User: The target is the archaeal 50S ribosomal protein L30e: MVDISRALRTAAKTGSVQFGYKETSDAVSDEEAEAVILARNMPDKHREGVLEAADEHRVPIVEFPGTNVELGPALGEPFSVSAAAILDPGESDILEAAKRSA
The starting binder is a nanobody, numbered sequentially rather than by an antibody scheme: QVQLVESGGGSVQAGGSLRLSCAASGSTSSINIMGWFRQAPGKEREGVAALLRRPGTTYYANSVKGRFTVSLDNAKNTVYLQMNSLKPEDTALYYCAAIVDLLYRAGNENYYNYWGQGTQVTVSA

Modelled complex:
Amino acid sequence: MVDISRALRTAAKTGSVQFGYKETSDAVSDEEAEAVILARNMPDKHREGVLEAADEHRVPIVEFPGTNVELGPALGEPFSVSAAAILDPGESDILEAAKRSA
Amino acid sequence: QVQLVESGGGSVQAGGSLRLSCAASGSTSSINIMGWFRQAPGKEREGVAALLRRPGTTYYANSVKGRFTVSLDNAKNTVYLQMNSLKPEDTALYYCAAIVDLLYRAGNENYYNYWGQGTQVTVSA
Repeated sequence: MVDISRALRTAAKTGSVQFGYKETSDAVSDEEAEAVILARNMPDKHREGVLEAADEHRVPIVEFPGTNVELGPALGEPFSVSAAAILDPGESDILEAAKRSA
Repeated sequence: QVQLVESGGGSVQAGGSLRLSCAASGSTSSINIMGWFRQAPGKEREGVAALLRRPGTTYYANSVKGRFTVSLDNAKNTVYLQMNSLKPEDTALYYCAAIVDLLYRAGNENYYNYWGQGTQVTVSA
């Protein structure tokens, strides 16, 4: 839904977001991440690692309904992003937006 | 909106194999993750395995890694759990579950929106 992209942009503007697979993985392991955002085309091996780390550290995952070339701009960045960590959602309702069915 | 029906449970000797099936019906295009949970007598329900429909990524509990394989037949909207090298401690009621939200933790039952009725697996020593 379009609402998830808007929520991501708000988190990037009003909160704190880290970009990149390594940065996301580190933020989860350091227990700094409140949520992780994954693009649909993230390589399986990296995704499996994030799933395991996020479950171990009780961090929820949001599946972005687009590819890395779409996730970057949704976060307000001109570059591709395969994974991102939400450290502080700020004014964003990203977790509520991600709970929508269909 | 989504119905899940498990089958394939039964009794086997330790070291044996079983394949569980979970057929999904209803609004199945909305399903993002299909997973398997189990509950042994007197224990809390625990996550066993899960599969993200896109791109097909899998998650396994440490206790079943290397022994269990989750897979999906998209044409039949059916997820399978192949359980090999079964042990008595795998004895439990096994549930199929689905997440339709974009938010999840694959091993945490509270994120799963729809549940089957369960199928019993009994592994004798």
How does it sit?

Reply: Every structure and binding effect here is computed, not measured. The binder's CDR3 runs along a target strand, with backbone hydrogen bonds from Leu102 to the target's Glu63 and Ala98, Leu103 to Ala98, and Tyr104 to Ile61. CDR2 meets the target helix spanning Asp44 to Asp55, and framework Lys65 forms a salt bridge with the target's Glu52.

User: Would T58N/L102W be preferred over this start?

Reply: No, the start is predicted to bind better. In CDR2, residue 58 only grazes the target's Glu48 either way. Trp102 keeps leucine's contacts and adds the target's Arg100, so the contacts leave the decline unexplained.

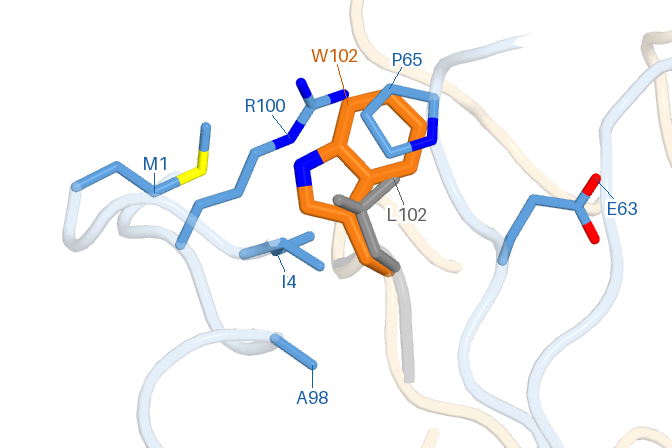
L102W, with the old side chain gray, the new one orange, and target residues including Ile4, Ala98 and Arg100 blue. These views use one predicted model apiece and draw its polar contacts as dashes; the text counts only contacts that most of the models share.

User: Does D101N/Y104S bind less well?

Reply: Yes, far less well by prediction, with no reliable pose. Asp101 originally touches the target's Lys99, while Tyr104 lies against Leu51, Ile61 and Glu63 and hydrogen-bonds to Glu63. Losing that ring may be costly, but the mutations aren't separated.

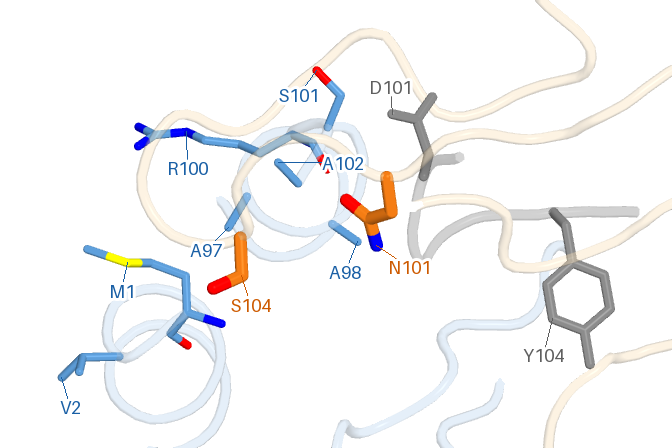
D101N/Y104S laid onto the earlier pose, with target residues including Ala98 and Arg100.

User: Should I expect P55Y/L103W to boost binding?

Reply: No, expect a steep decline, and no dependable placement. Pro55 in CDR2 rests on the target's Arg47, and Leu103 on its Pro60, Ala98 and Lys99. Either larger ring might crowd the interface.

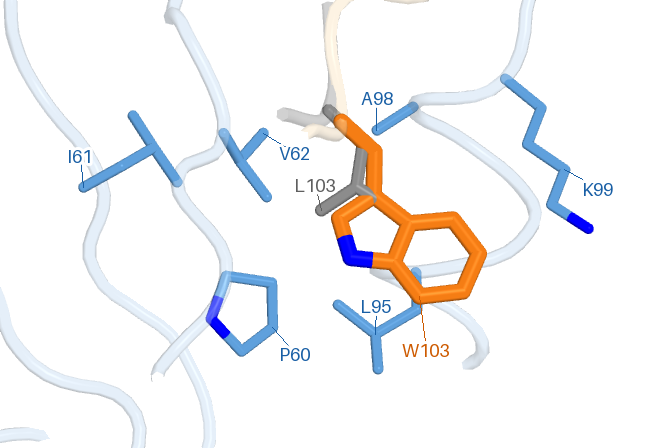
L103W near the target's Pro60, Val62 and Ala98.

User: Would Y59H/L103I/Y104I/R105W be preferred?

Reply: No, the start is predicted to bind far better, and the mutant's pose is uncertain. It replaces Tyr59, which hydrogen-bonds to the target's Asp55, and CDR3 side chains covering the target's Arg58 to Ile61. No single mutation can be blamed.

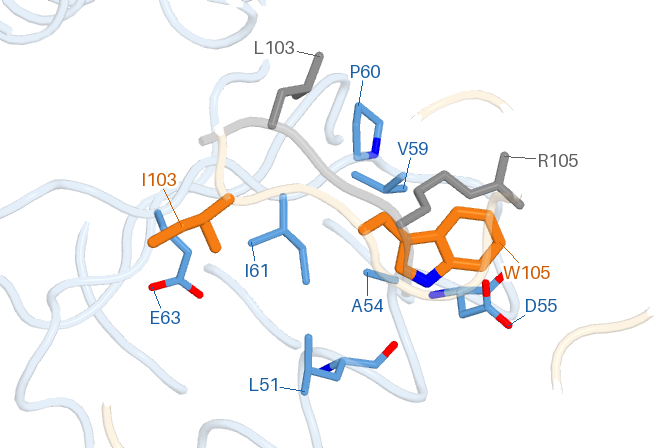
L103I/R105W laid onto the earlier pose, near the target's Asp55, Pro60 and Ile61.

User: Does L103V/N108D bind less well?

Reply: No, it is predicted to bind better and becomes the running best. Val103 keeps contact with the target's Ala98 and exchanges Pro60 and Lys99 for Val62, losing a backbone hydrogen bond. Asn108 brushes the target's Asp55, whereas Asp108 makes no lasting contact. Compact, strand-favoring valine may fit better, though either mutation could be responsible.

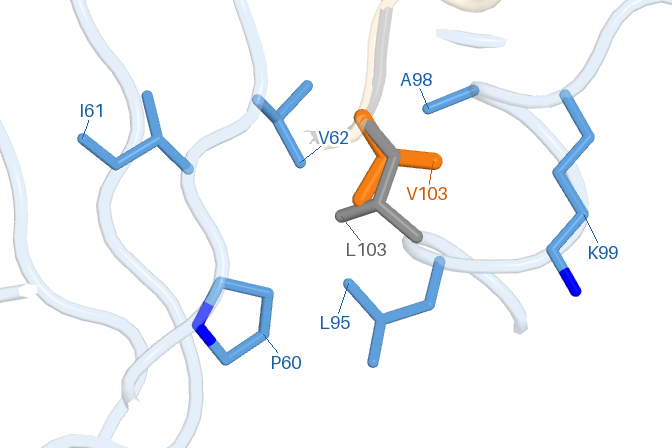
L103V beside the target's Val62 and Ala98.

User: Should I expect S30D/V100T/D101P/V103F to boost binding?

Reply: No, expect a large decline. Residues 30, in CDR1, and 100 lose touch with the target's Arg100, and Pro101 lacks aspartate's hydrogen bond to that residue's backbone. Phe103 adds the target's Pro60 and Lys99, but Tyr59 loses its hydrogen bond and Thr57 some helix contacts. The interface may be shifting out of place.

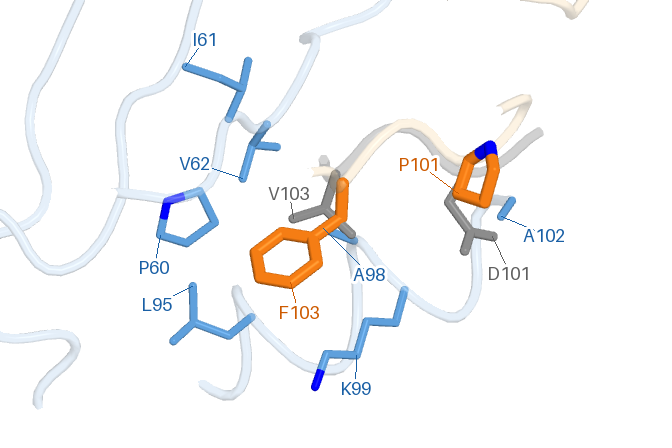
D101P/V103F near the target's Pro60, Lys99 and Ala102.

User: Would L52I/V100A be preferred over the running best?

Reply: No, the running best is predicted to bind better. Ile52 trades the target's Arg47 and Glu63 for Leu51, and Ala100 loses valine's packing on the target's Arg100. The binder's Arg54 gains a salt bridge to Asp44, apparently too little to offset this and the contacts lost by Thr57 and Tyr59.

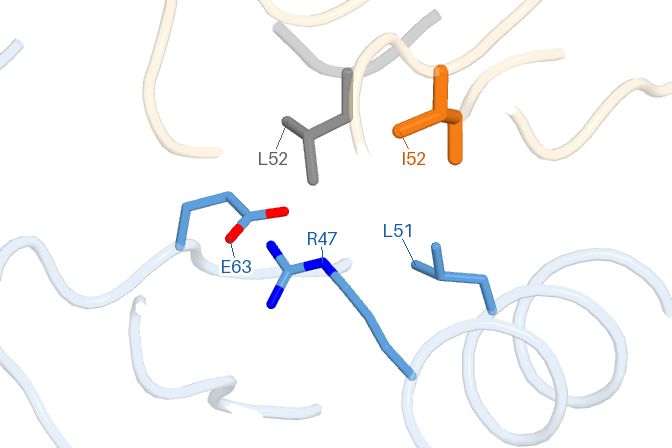
L52I among the target's Arg47, Leu51 and Glu63.

User: Does L102N/Y104G bind less well?

Reply: Yes, far less well by prediction, without a credible pose. Leu102 covers the target's Ile4 and Ala98, and Tyr104 its Ile61 and Glu63. Polar asparagine and flexible glycine probably cannot support the backbone pairing there.

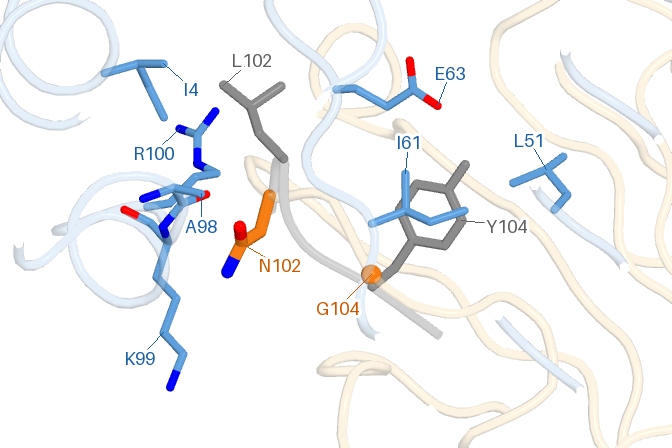
L102N/Y104G laid onto the earlier pose, near the target's Ile4, Ile61 and Glu63.

User: Should I expect A106I to boost binding?

Reply: Yes, a boost is predicted, making this the running best. In CDR3, alanine hardly reaches the target's Asp55, whereas isoleucine packs against it, plausibly filling spare room beside the helix. Contact with the target's Asp44 passes from Pro55 to Thr57.

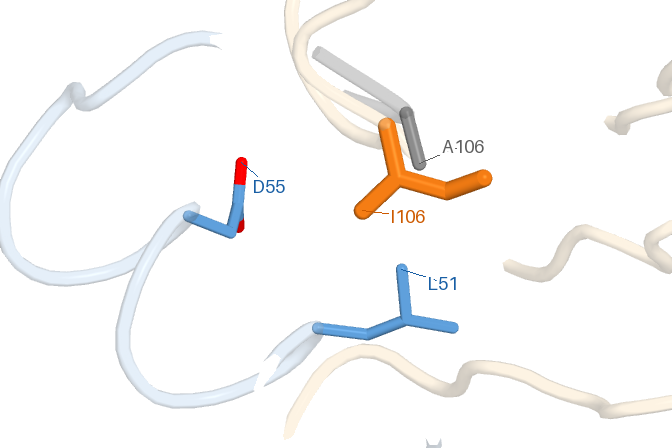
A106I beside the target's Leu51 and Asp55.

User: Would R105V be preferred?

Reply: No; neither is predicted to bind better, so the running best stays. Valine removes a positive charge near the target's Arg58 and touches Asp55, but gives up Val59 and Pro60. Reduced repulsion and lost packing may cancel.

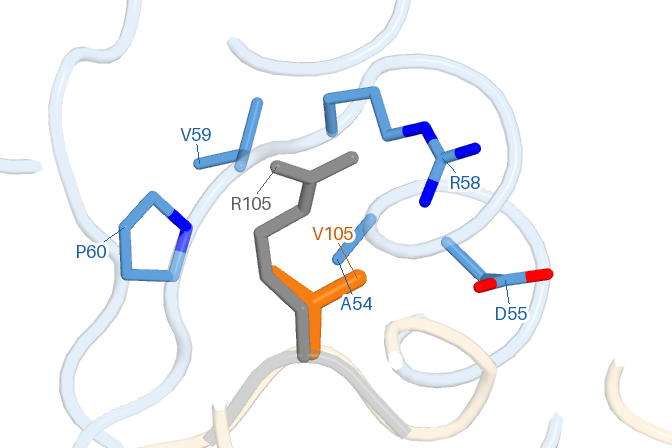
R105V near the target's Asp55, Arg58 and Pro60.

User: Does R105D bind less well?

Reply: Yes, it is predicted to bind far less well. Aspartate forms a salt bridge with the target's Arg58, but brings negative charge close to its Asp55 and loses arginine's packing. Thr57 also lets go of the target's Asp44 and Arg47. Complementing one charge seems insufficient when its neighbor repels.

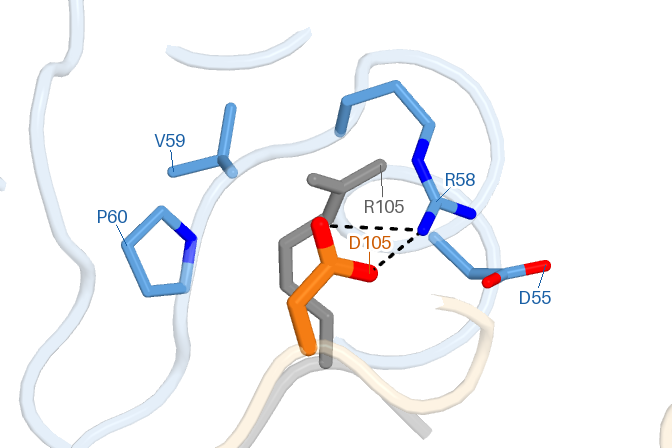
R105D near the target's Asp55 and Arg58.

User: Should I expect T28V/R53K/P55Y/R105V to boost binding?

Reply: Yes, a boost is predicted, and this becomes the running best. Residues 28 and 53 make no steady contact before or after. Tyr55 keeps proline's contact with the target's Arg47 and adds Arg40. Val105 meets the target's Asp55, Arg58 and Pro60 without arginine's repulsion, and Ile106 gains Leu51, though Thr57 loses Asp44. Since R105V alone is neutral, tyrosine is a plausible but unisolated contributor. Its acceptance also points to tryptophan as the likelier problem in P55Y/L103W.

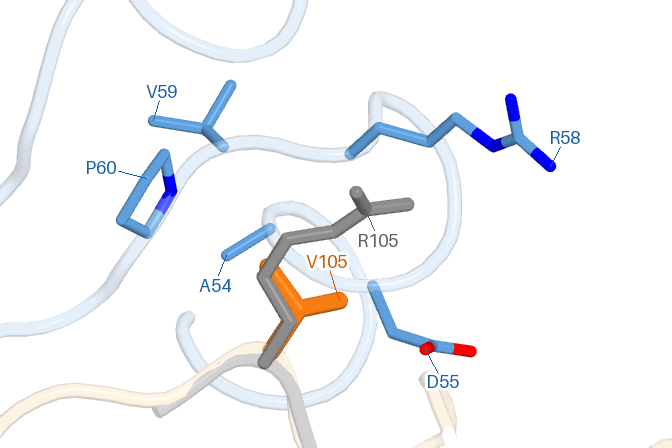
R105V with the target's Asp55, Arg58 and Pro60.

User: Would Y55D/V103G/Y104N/G107H be preferred?

Reply: No, the running best is predicted to bind far better, and the mutant has no trustworthy pose. Tyr55, Val103 and Tyr104 all give up their packing side chains, and histidine adds bulk where Gly107's backbone bonds to the target's Asp55. Any of these could contribute.

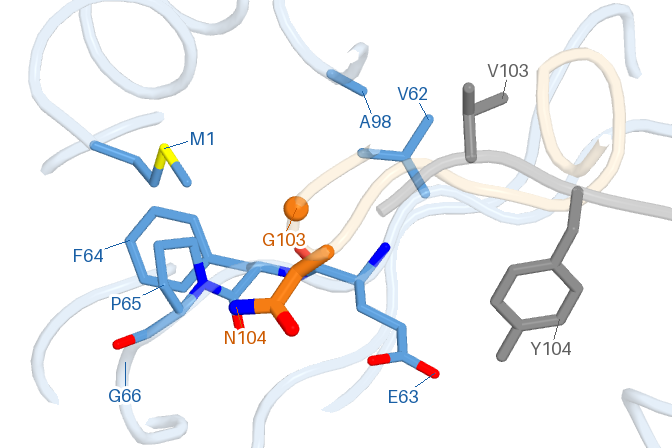
V103G/Y104N laid onto the earlier pose, near the target's Val62, Glu63 and Ala98.

User: Does R54Q bind less well?

Reply: No, about as well by prediction, and the running best stays. In CDR2, Arg54 packs against the target's Arg40 despite their like charges, while glutamine only skims it. Repulsion and packing disappear together, perhaps balancing out.

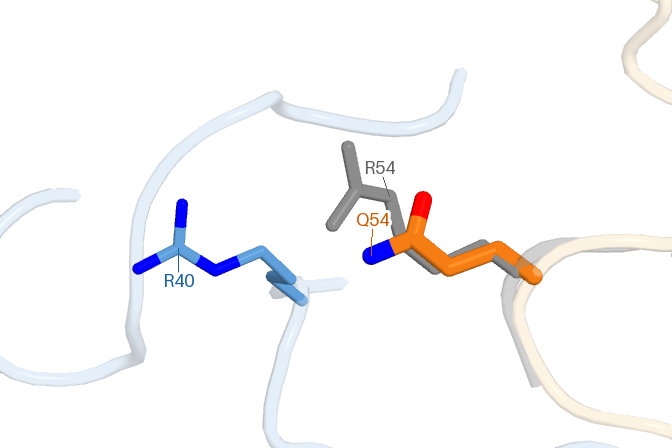
R54Q beside the target's Arg40.

User: Should I expect Y104N to boost binding?

Reply: No, expect a severe decline, with no reliable pose from this mutation alone. Asparagine can hydrogen-bond, but is probably too small and polar to replace a ring spanning the target's Leu51, Ile61 and Glu63. Losing tyrosine could likewise explain the earlier mutants with serine, isoleucine, glycine or asparagine here.

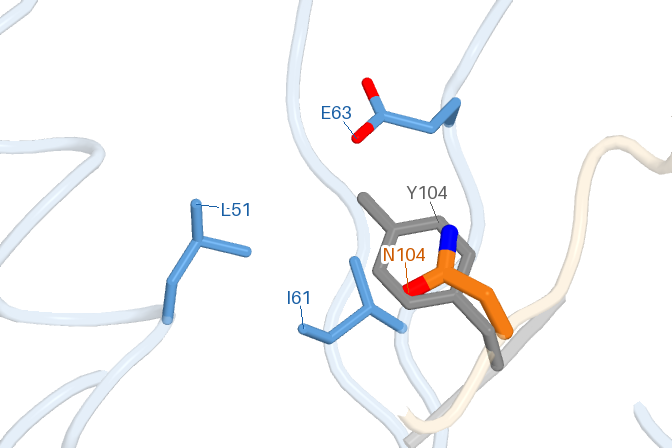
Y104N near the target's Leu51, Ile61 and Glu63.

User: Would L102F/G107D be preferred?

Reply: No, the running best is predicted to bind better. Phe102 keeps the backbone bonds but trades packing on the target's Glu63 for Arg100. Asp107 pairs with the target's Arg58, yet loses glycine's bond to Asp55 and sits near its negative charge, echoing R105D. Lys65's salt bridge also goes. Either mutation may be at fault.

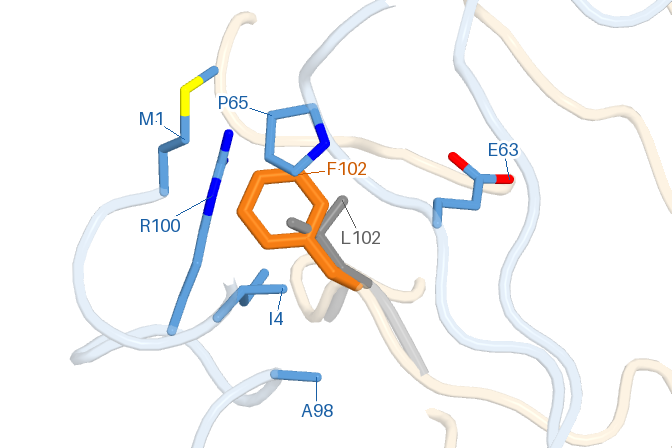
L102F near the target's Ile4, Ala98 and Arg100.

User: Does L52V/T57L bind less well?

Reply: No, just as well by prediction, so the running best stays. Both positions lose the target's Leu51, while Leu57 keeps Glu48 and gains Arg47. Tyr55 gains hydrogen bonds to the target's Arg47 and Arg40 backbone, perhaps offsetting that loss and Lys65's broken salt bridge.

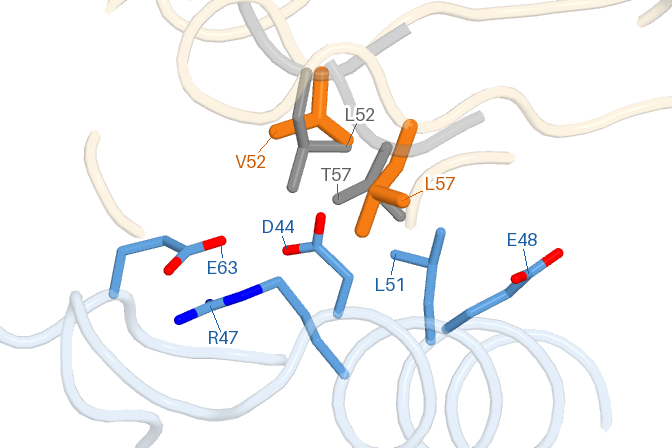
L52V/T57L near the target's Arg47, Glu48 and Leu51.

User: Should I expect Y55R/D101N to boost binding?

Reply: No, expect a decline. Arg55 bonds to the target's Asp44 and Arg40 backbone, but replaces ring packing with a positive charge beside Arg47, and neighboring CDR2 contacts loosen. Asn101 only grazes the target's Lys99 and loses the hydrogen bond to Arg100's backbone. Both mutations could cost something.

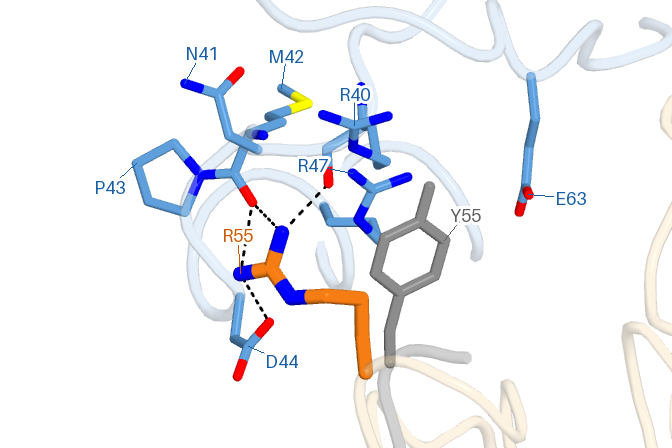
Y55R among the target's Arg40, Asp44 and Arg47.

User: Would L102I/Y104G be preferred?

Reply: No, the running best is predicted to bind far better, and the mutant cannot be placed confidently. Removing Tyr104's ring from the target's strand is probably enough, so this says little about isoleucine replacing Leu102 against the target's Ile4.

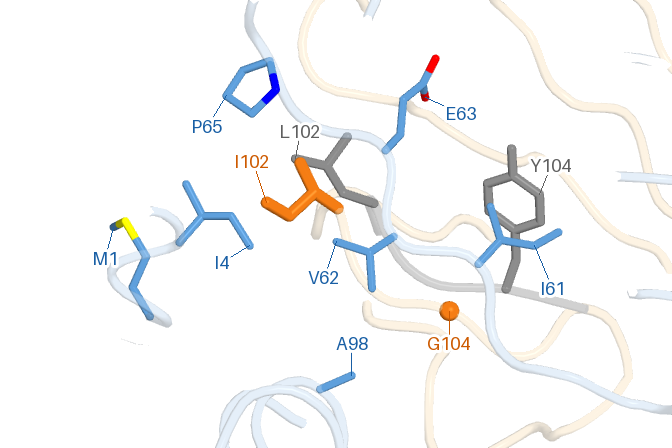
L102I/Y104G laid onto the earlier pose, near the target's Ile4, Ile61 and Glu63.

User: Which design is best overall?

Reply: The one carrying T28V/R53K/P55Y/L103V/R105V/A106I/N108D, predicted to bind far better than the start, with a confidently modelled interface.
Its sequence is: QVQLVESGGGSVQAGGSLRLSCAASGSVSSINIMGWFRQAPGKEREGVAALLKRYGTTYYANSVKGRFTVSLDNAKNTVYLQMNSLKPEDTALYYCAAIVDLVYVIGDENYYNYWGQGTQVTVSA

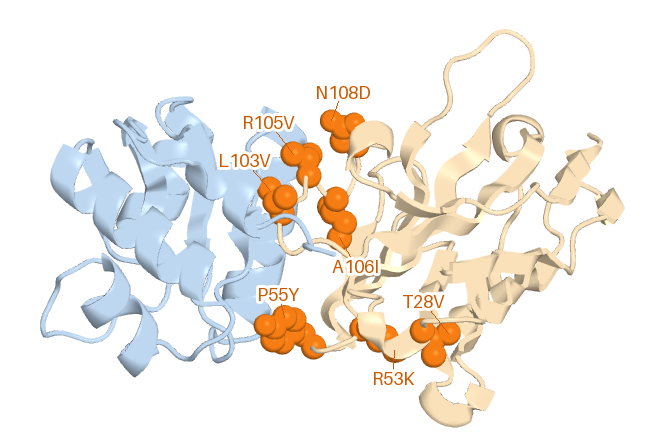
The final complex, target pale blue and binder pale orange, with side chains that differ from the start as orange spheres.

User: What does this target want from a binder?

Reply: The predictions favor a CDR3 whose backbone pairs with the target's Ile61, Glu63 and Ala98, anchored above all by Tyr104. Around it they favor Leu102 against the target's Ile4, compact Val103 against Val62, and Ile106 against Leu51 and Asp55. Position 105 accepts valine or arginine. With less isolated evidence, they favor keeping Val100 and Asp101 by the target's Lys99 and Arg100, and Gly107 by its Asp55.

In CDR2, the favored design sets Tyr55 against the target's Arg40 and Arg47, and Tyr59 against Asp55, while positions 52, 54 and 57 allow some variation.

The predictions argue against replacing Tyr104 or putting an acidic side chain close to the target's Asp55, even for a salt bridge with Arg58. Aromatic rings at binder positions 102 and 103 also look unfavorable, though they appear only alongside other mutations.